# Fitting a helical minibinder to a surface of loops

How does a small helical protein grip a surface made mostly of loops, where greasy side chains, exposed backbone and charges of both signs lie close together? That is the problem posed by this site on a DUF433 domain-containing protein from Mycobacterium.

Here is the target: MVERAQLGTDERGEKYVAELAVDADFPDIVVNPRRYSGQPTFAGRRLSVETIAGMVTAGEREEDLAADYGLSIAQVREAVGYVAKHGRAA

And here is the starting binder, 88 residues long: SNLSPEAQRIFDTIVRIHEVAREFRAALANDDLPEEPEPITPESAANFLKYAAIGFTSDVKSFREVLVAEKGEEEADRIMGEFFELLQ

Every structure and binding change here is a model's prediction, not an observation. We compare each variant with the template, the best design so far. Swapped residues always belong to the binder.

## E23L/F48E

We begin with E23, in helix 1, against target Q6 and L7, and F48, in helix 2, against target L20, V31, N32 and P33. The predicted effect of swapping both is negative, and no reliable pose emerges. A charge in that greasy patch is the likelier culprit, though neither swap is isolated.

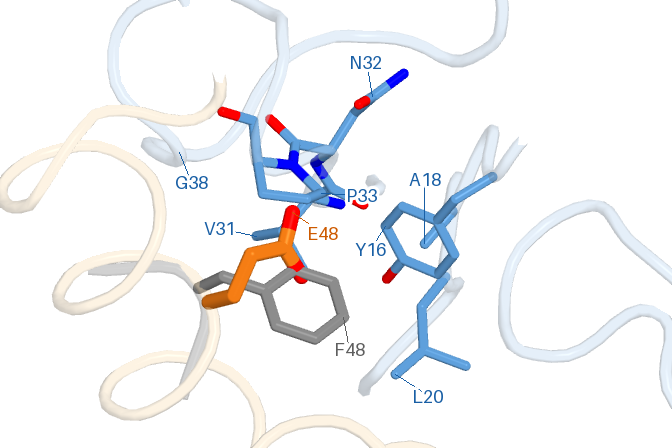
F48E, overlaid on the template's pose, with the old side chain gray, the new one orange, and target residues including L20, V31 and P33 blue. Here and below, any dashes link polar atoms that lie close in one sampled model; the text counts only contacts that most of the models share.

## R9M/A52V

R9, in helix 1, hydrogen-bonds to the backbone of target A24, while A52, in helix 2, grazes target L20 and V22. The predicted effect is neutral. Methionine loses the bond, valine also brushes target V31, and binder R16 bonds to target Q6, so the changes may cancel.

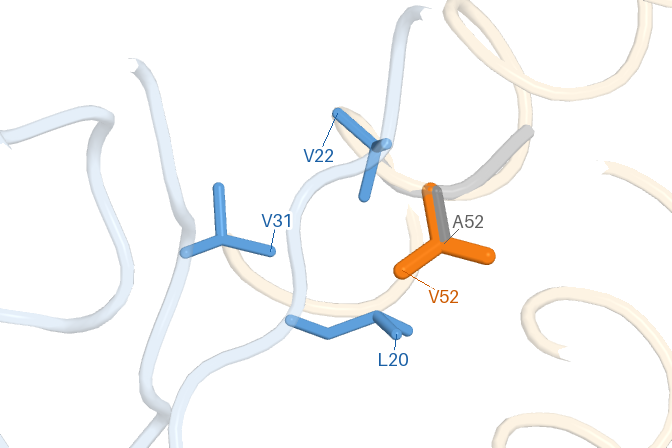
A52V beside target L20, V22 and V31.

## R16L/V20A/A27G

Along helix 1, R16 and V20 touch target L20, V20 also meets target Q6, and A27 skims target L7. Predicted binding hardly changes. Leucine adds target R4 and A5, alanine trades target Q6 for V17, and glycine loses contact. This face apparently accepts alternative packing.

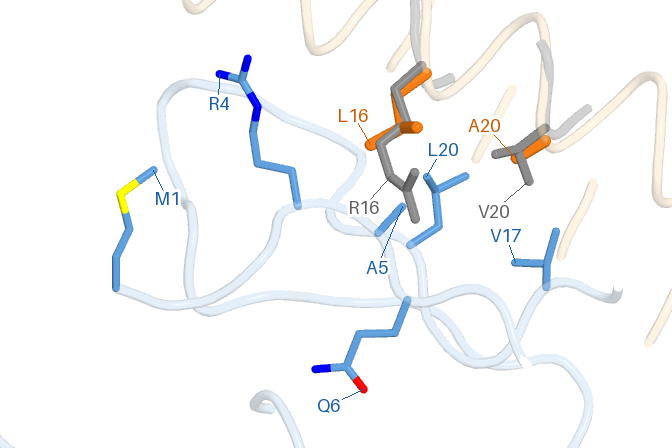
R16L/V20A with target R4, A5, Q6, V17 and L20.

## E19M/P34L/D59K

E19, in helix 1, has no steady partner. Loop residue P34 touches target K15 and Y16, and its backbone bonds to target R34. D59, in helix 2, sits against target D23 and bonds to the target's A24 backbone. Here the predicted effect is negative. Without a dependable pose, we cannot assign blame.

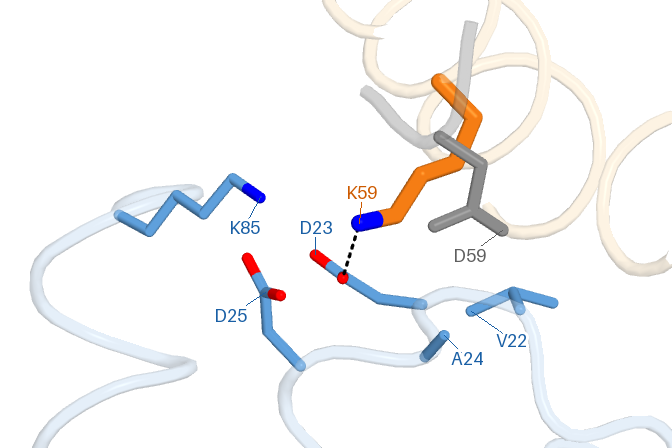
D59K near target D23, A24 and D25.

## V15M/D59R

V15, in helix 1, makes no lasting contact, and D59 faces a like charge in target D23. This pair has a negative predicted effect and no trustworthy pose. Arginine offers an opposite charge but may be too long to preserve the backbone bond.

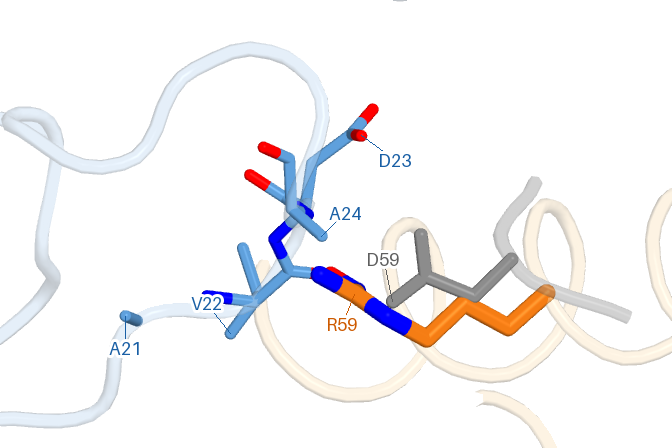
D59R near target V22, D23 and A24.

## E23K/E35D

E23 lies against target Q6 and L7, while loop residue E35 has no stable contact. The predicted effect is strongly positive, and this becomes the template. Yet lysine only grazes target L7, aspartate finds no partner, and binder E36 loses its packing against target R34. The contacts don't explain the gain, though relieving repulsion between acidic surfaces might.

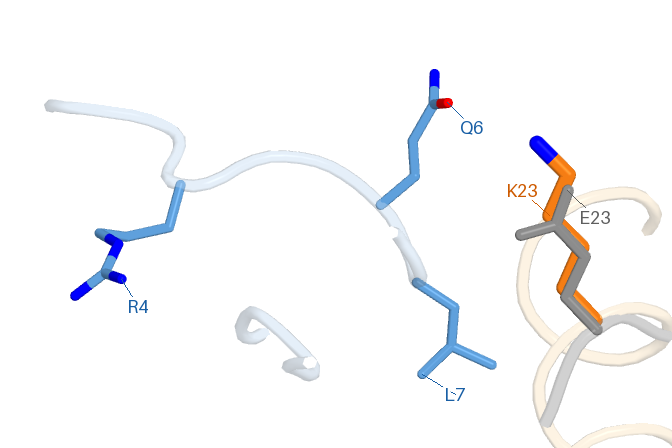
E23K with target R4, Q6 and L7.

## F24L/E38S/D59E

F24, in helix 1, touches target L7 and P33. Loop residue E38 bonds through its backbone to target R34 and forms a salt bridge with target R46, while D59 adjoins target D23 and A24. The predicted effect is neutral. Leucine loses contact, serine exchanges the bridge for another bond to target R34, and glutamate keeps aspartate's contacts. Gains plausibly offset losses.

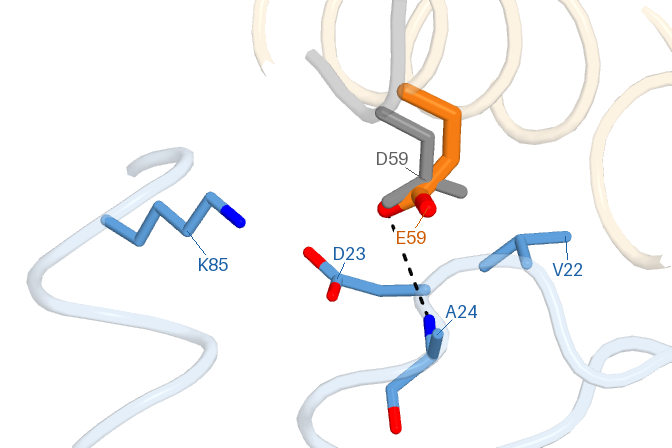
D59E beside target D23 and A24.

## R16A/Y51F

R16 rests on target L20, and Y51, in helix 2, on target V31, Q39, P40 and A89. Trimming both has a strongly negative predicted effect. Alanine scarcely reaches target L20, and phenylalanine loses target A89. The long side chain, the hydroxyl, or both may matter.

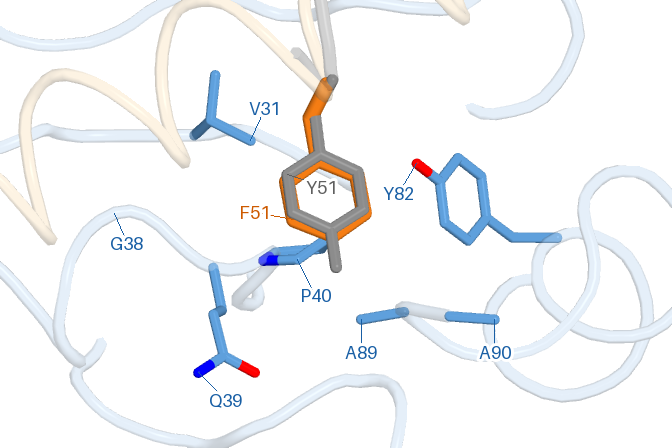
Y51F among target V31, Q39, P40 and A89.

## V20L/P39I/I54F

V20 meets target Q6 and L20, loop residue P39 brushes target P33, and I54, in helix 2, leans on target H86. The predicted effect is negative. Leucine trades target Q6 for L7, isoleucine loses contact, and phenylalanine only skims H86. Binder P34 and E38 lose their bonds to the target, suggesting that added bulk unsettles the loop.

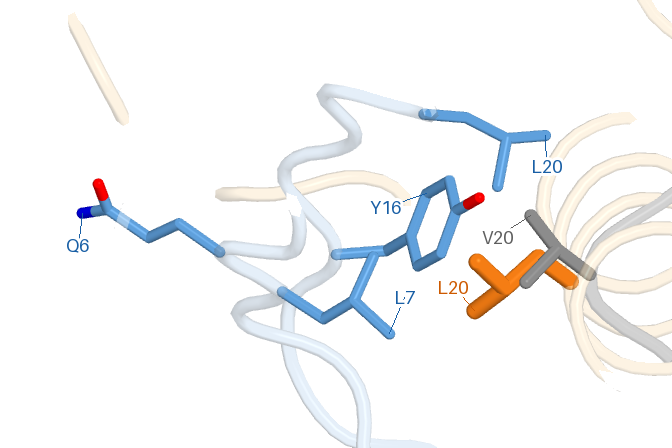
V20L with target Q6, L7 and L20.

## D32P

D32 sits in the loop with no steady target contact. Proline's predicted effect is strongly negative, and no convincing pose remains. Its ring restricts the backbone, perhaps excluding a shape the loop needs.

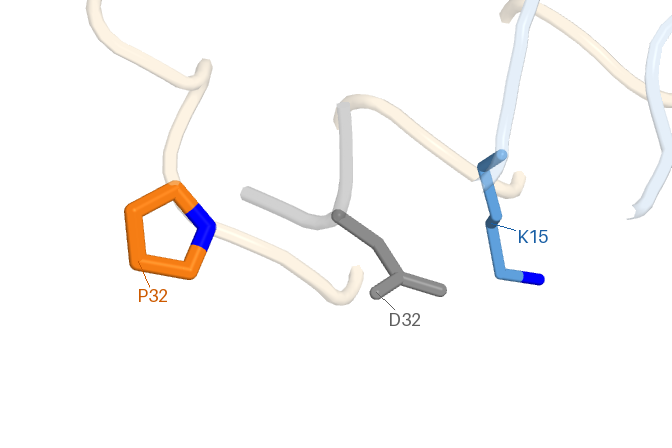
D32P near target K15, with the variant overlaid on the template's pose.

## E19L

E19 has no regular partner on the target. With leucine there, the predicted effect is strongly negative. Leucine finds no partner either, and binder E38 loses its backbone bond to target R34. Exposed greasy surface may be costly here, consistent with the variant containing E19M.

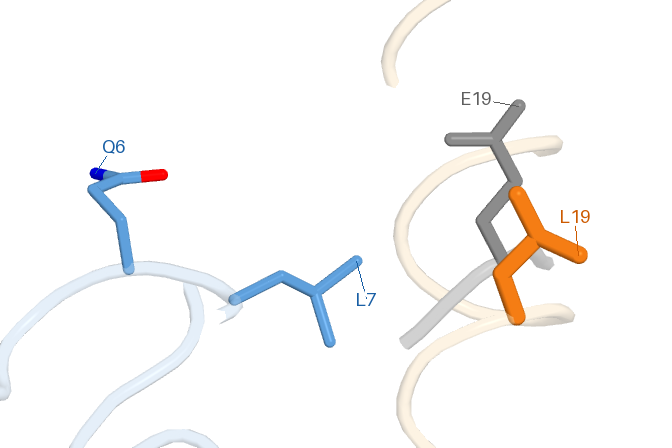
E19L near target Q6 and L7.

## E43D/F48W/Y51H

In helix 2, E43 grazes target S37, F48 covers target L20 and V31 through P33, and Y51 spans target V31, Q39, P40 and A89. We get a strongly negative predicted effect. Aspartate still grazes, tryptophan adds a bond to the target's V31 backbone, and histidine loses target Q39 and A89. Aromatic fit may outweigh an extra hydrogen bond.

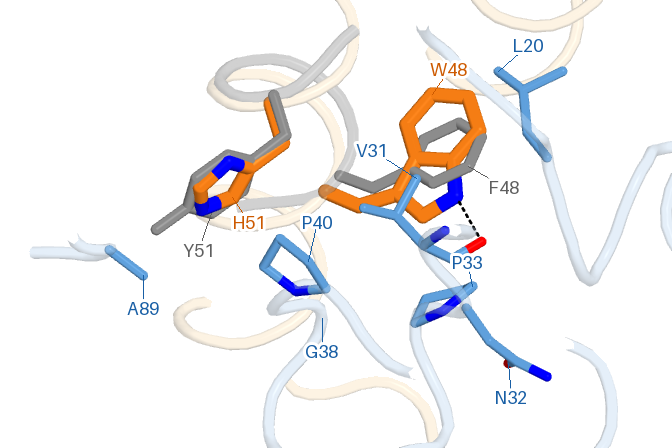
F48W/Y51H with target L20, V31, P33, P40 and A89.

## R16P

R16 lies against target L20. The predicted effect of this swap is strongly negative. Proline hardly reaches that leucine, although binder T13 gains contact with target D23. Lacking a backbone NH, proline probably disturbs helix 1 as well.

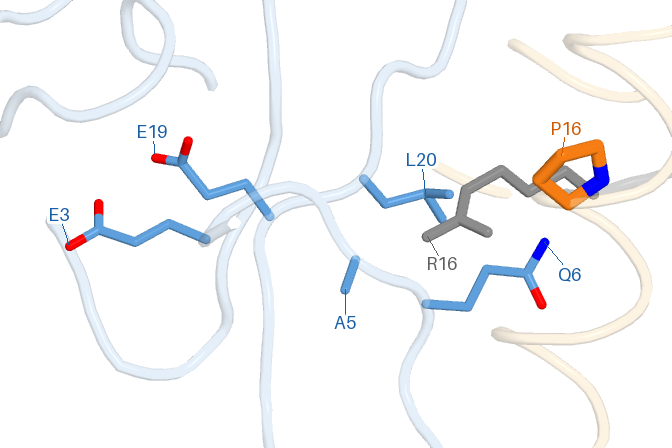
R16P near target A5, Q6 and L20.

## D32P/K50R

D32 has no stable contact, and K50, in helix 2, just reaches target A90. The pair's predicted effect is strongly negative. Neither new residue holds the target, the pose shifts, and binder P34 loses its bond to target R34. Given its showing alone, proline is the likely cause.

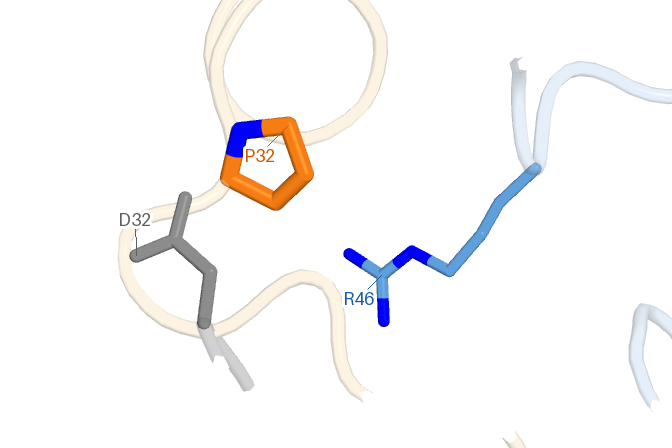
D32P and target R46, with the old binder overlaid on the new pose.

## F24Y/P34F/N47M

F24 touches target L7 and P33, and P34's backbone bonds to target R34. N47, in helix 2, bonds to the target's S37 backbone and touches its G38. The predicted effect is strongly negative, with no reliable pose. Methionine cannot replace asparagine's hydrogen bond, though either new ring could also interfere.

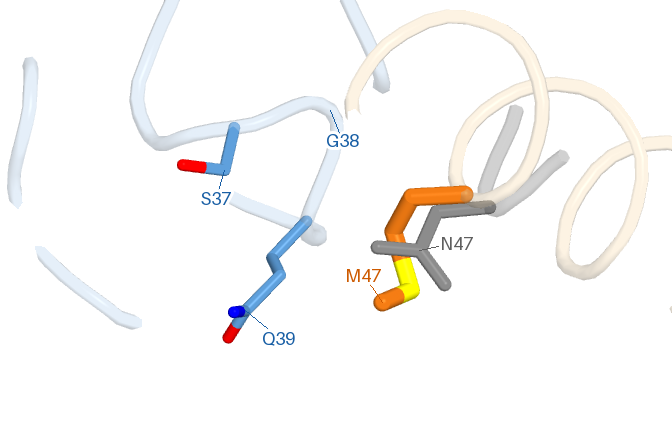
N47M beside target S37, G38 and Q39.

## D59I

D59 sits against target D23 while bonding to the target's A24 backbone. Isoleucine has a strongly negative predicted effect and leaves the pose uncertain. Removing repulsion apparently cannot compensate for losing a polar partner for that backbone.

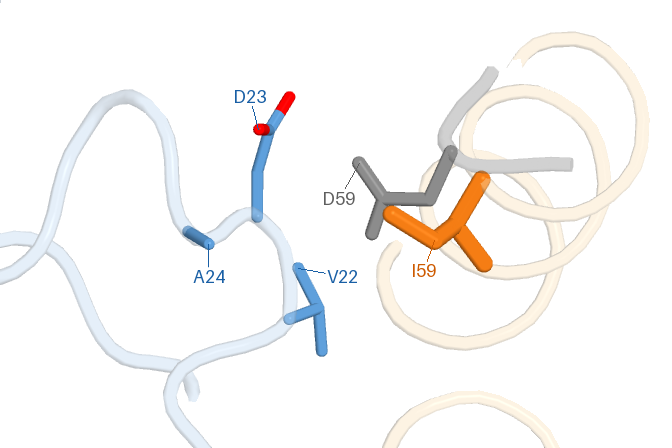
D59I near target V22, D23 and A24.

## E36G

Loop residue E36 only brushes target R34. The predicted effect is strongly positive, giving us a new template. Glycine makes the same light touch, so contacts offer no explanation. Greater backbone freedom or less negative charge may help.

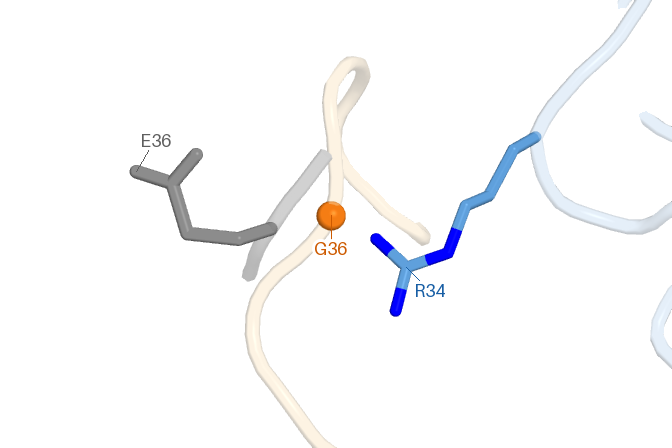
E36G beside target R34.

## E6K/D59N/F83L

E6, in helix 1, and F83, in helix 3, lack steady target contacts, while D59 still adjoins target D23 and A24. The predicted effect is positive, and all three swaps enter the template. Asparagine bonds to the backbones of target V22 and A24, binder R9 and T13 release A24, and the new lysine and leucine stay unengaged. Keeping hydrogen bonds without repulsion is a plausible explanation, but D59N is not isolated.

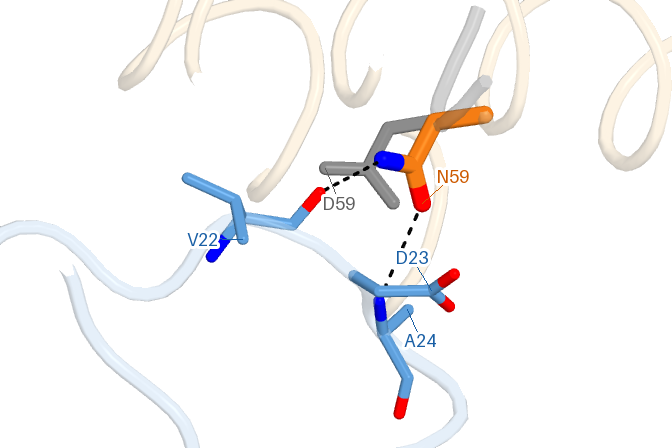
D59N with target V22, D23 and A24.

## L33M/P39I

In the loop, L33 has no consistent contact, and P39 skims target P33 and R34. The predicted effect is neutral, so the template stays. Methionine reaches target Y16 and isoleucine keeps proline's light contacts, suggesting that extra packing here adds little.

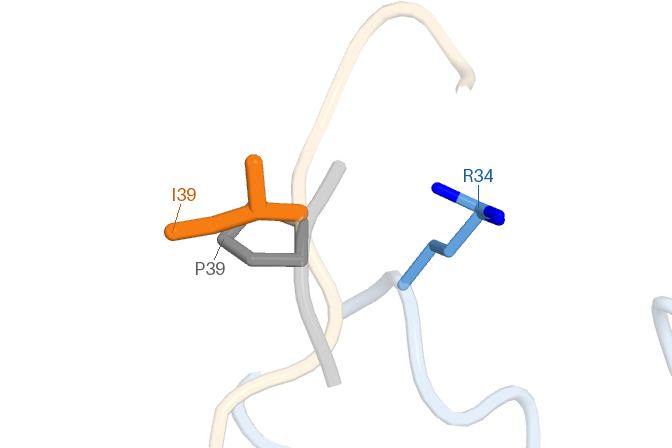
P39I beside target R34.

## E6K/E23K/E35D/E36G/D59N/F83L together

The best design carries these swaps, with a strongly positive predicted effect relative to the start and a confidently modelled interface.

Its sequence is: SNLSPKAQRIFDTIVRIHEVARKFRAALANDDLPDGPEPITPESAANFLKYAAIGFTSNVKSFREVLVAEKGEEEADRIMGELFELLQ

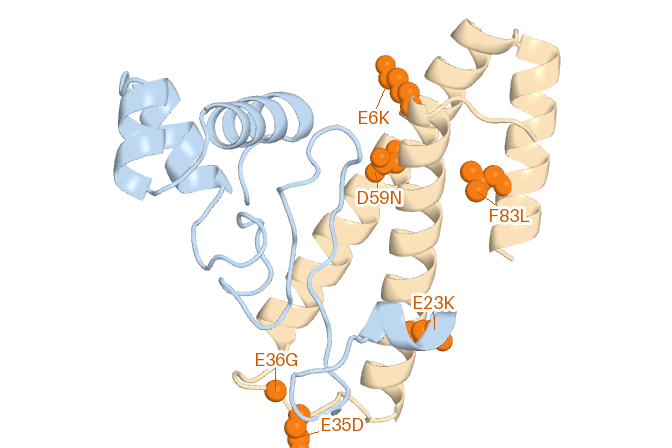
The final complex, with the target pale blue, the binder pale orange, and side chains that differ from the start as orange spheres.

So what does this target want? The predictions favor aromatic F48 and Y51 on the binder, covering the patch around target V31, P33 and P40. Nonpolar binder residues I10, I17, V20, I40 and I54 extend the packing. Small polar side chains supply hydrogen bonds: binder S44, N47 and N59 to target backbone, and binder S58 to target K85. The binder's loop holds target R34 through the backbones of P34 and E38.

The predictions also favor less negative charge at selected binder positions, with glycine at 36 and, among grouped swaps, lysine at 23 and asparagine at 59. They disfavor proline at 16 or 32, leucine at 19 and isoleucine at 59. Less certainly, because other swaps came along, they argue against a long positive side chain at 59 and against replacing F48 or Y51.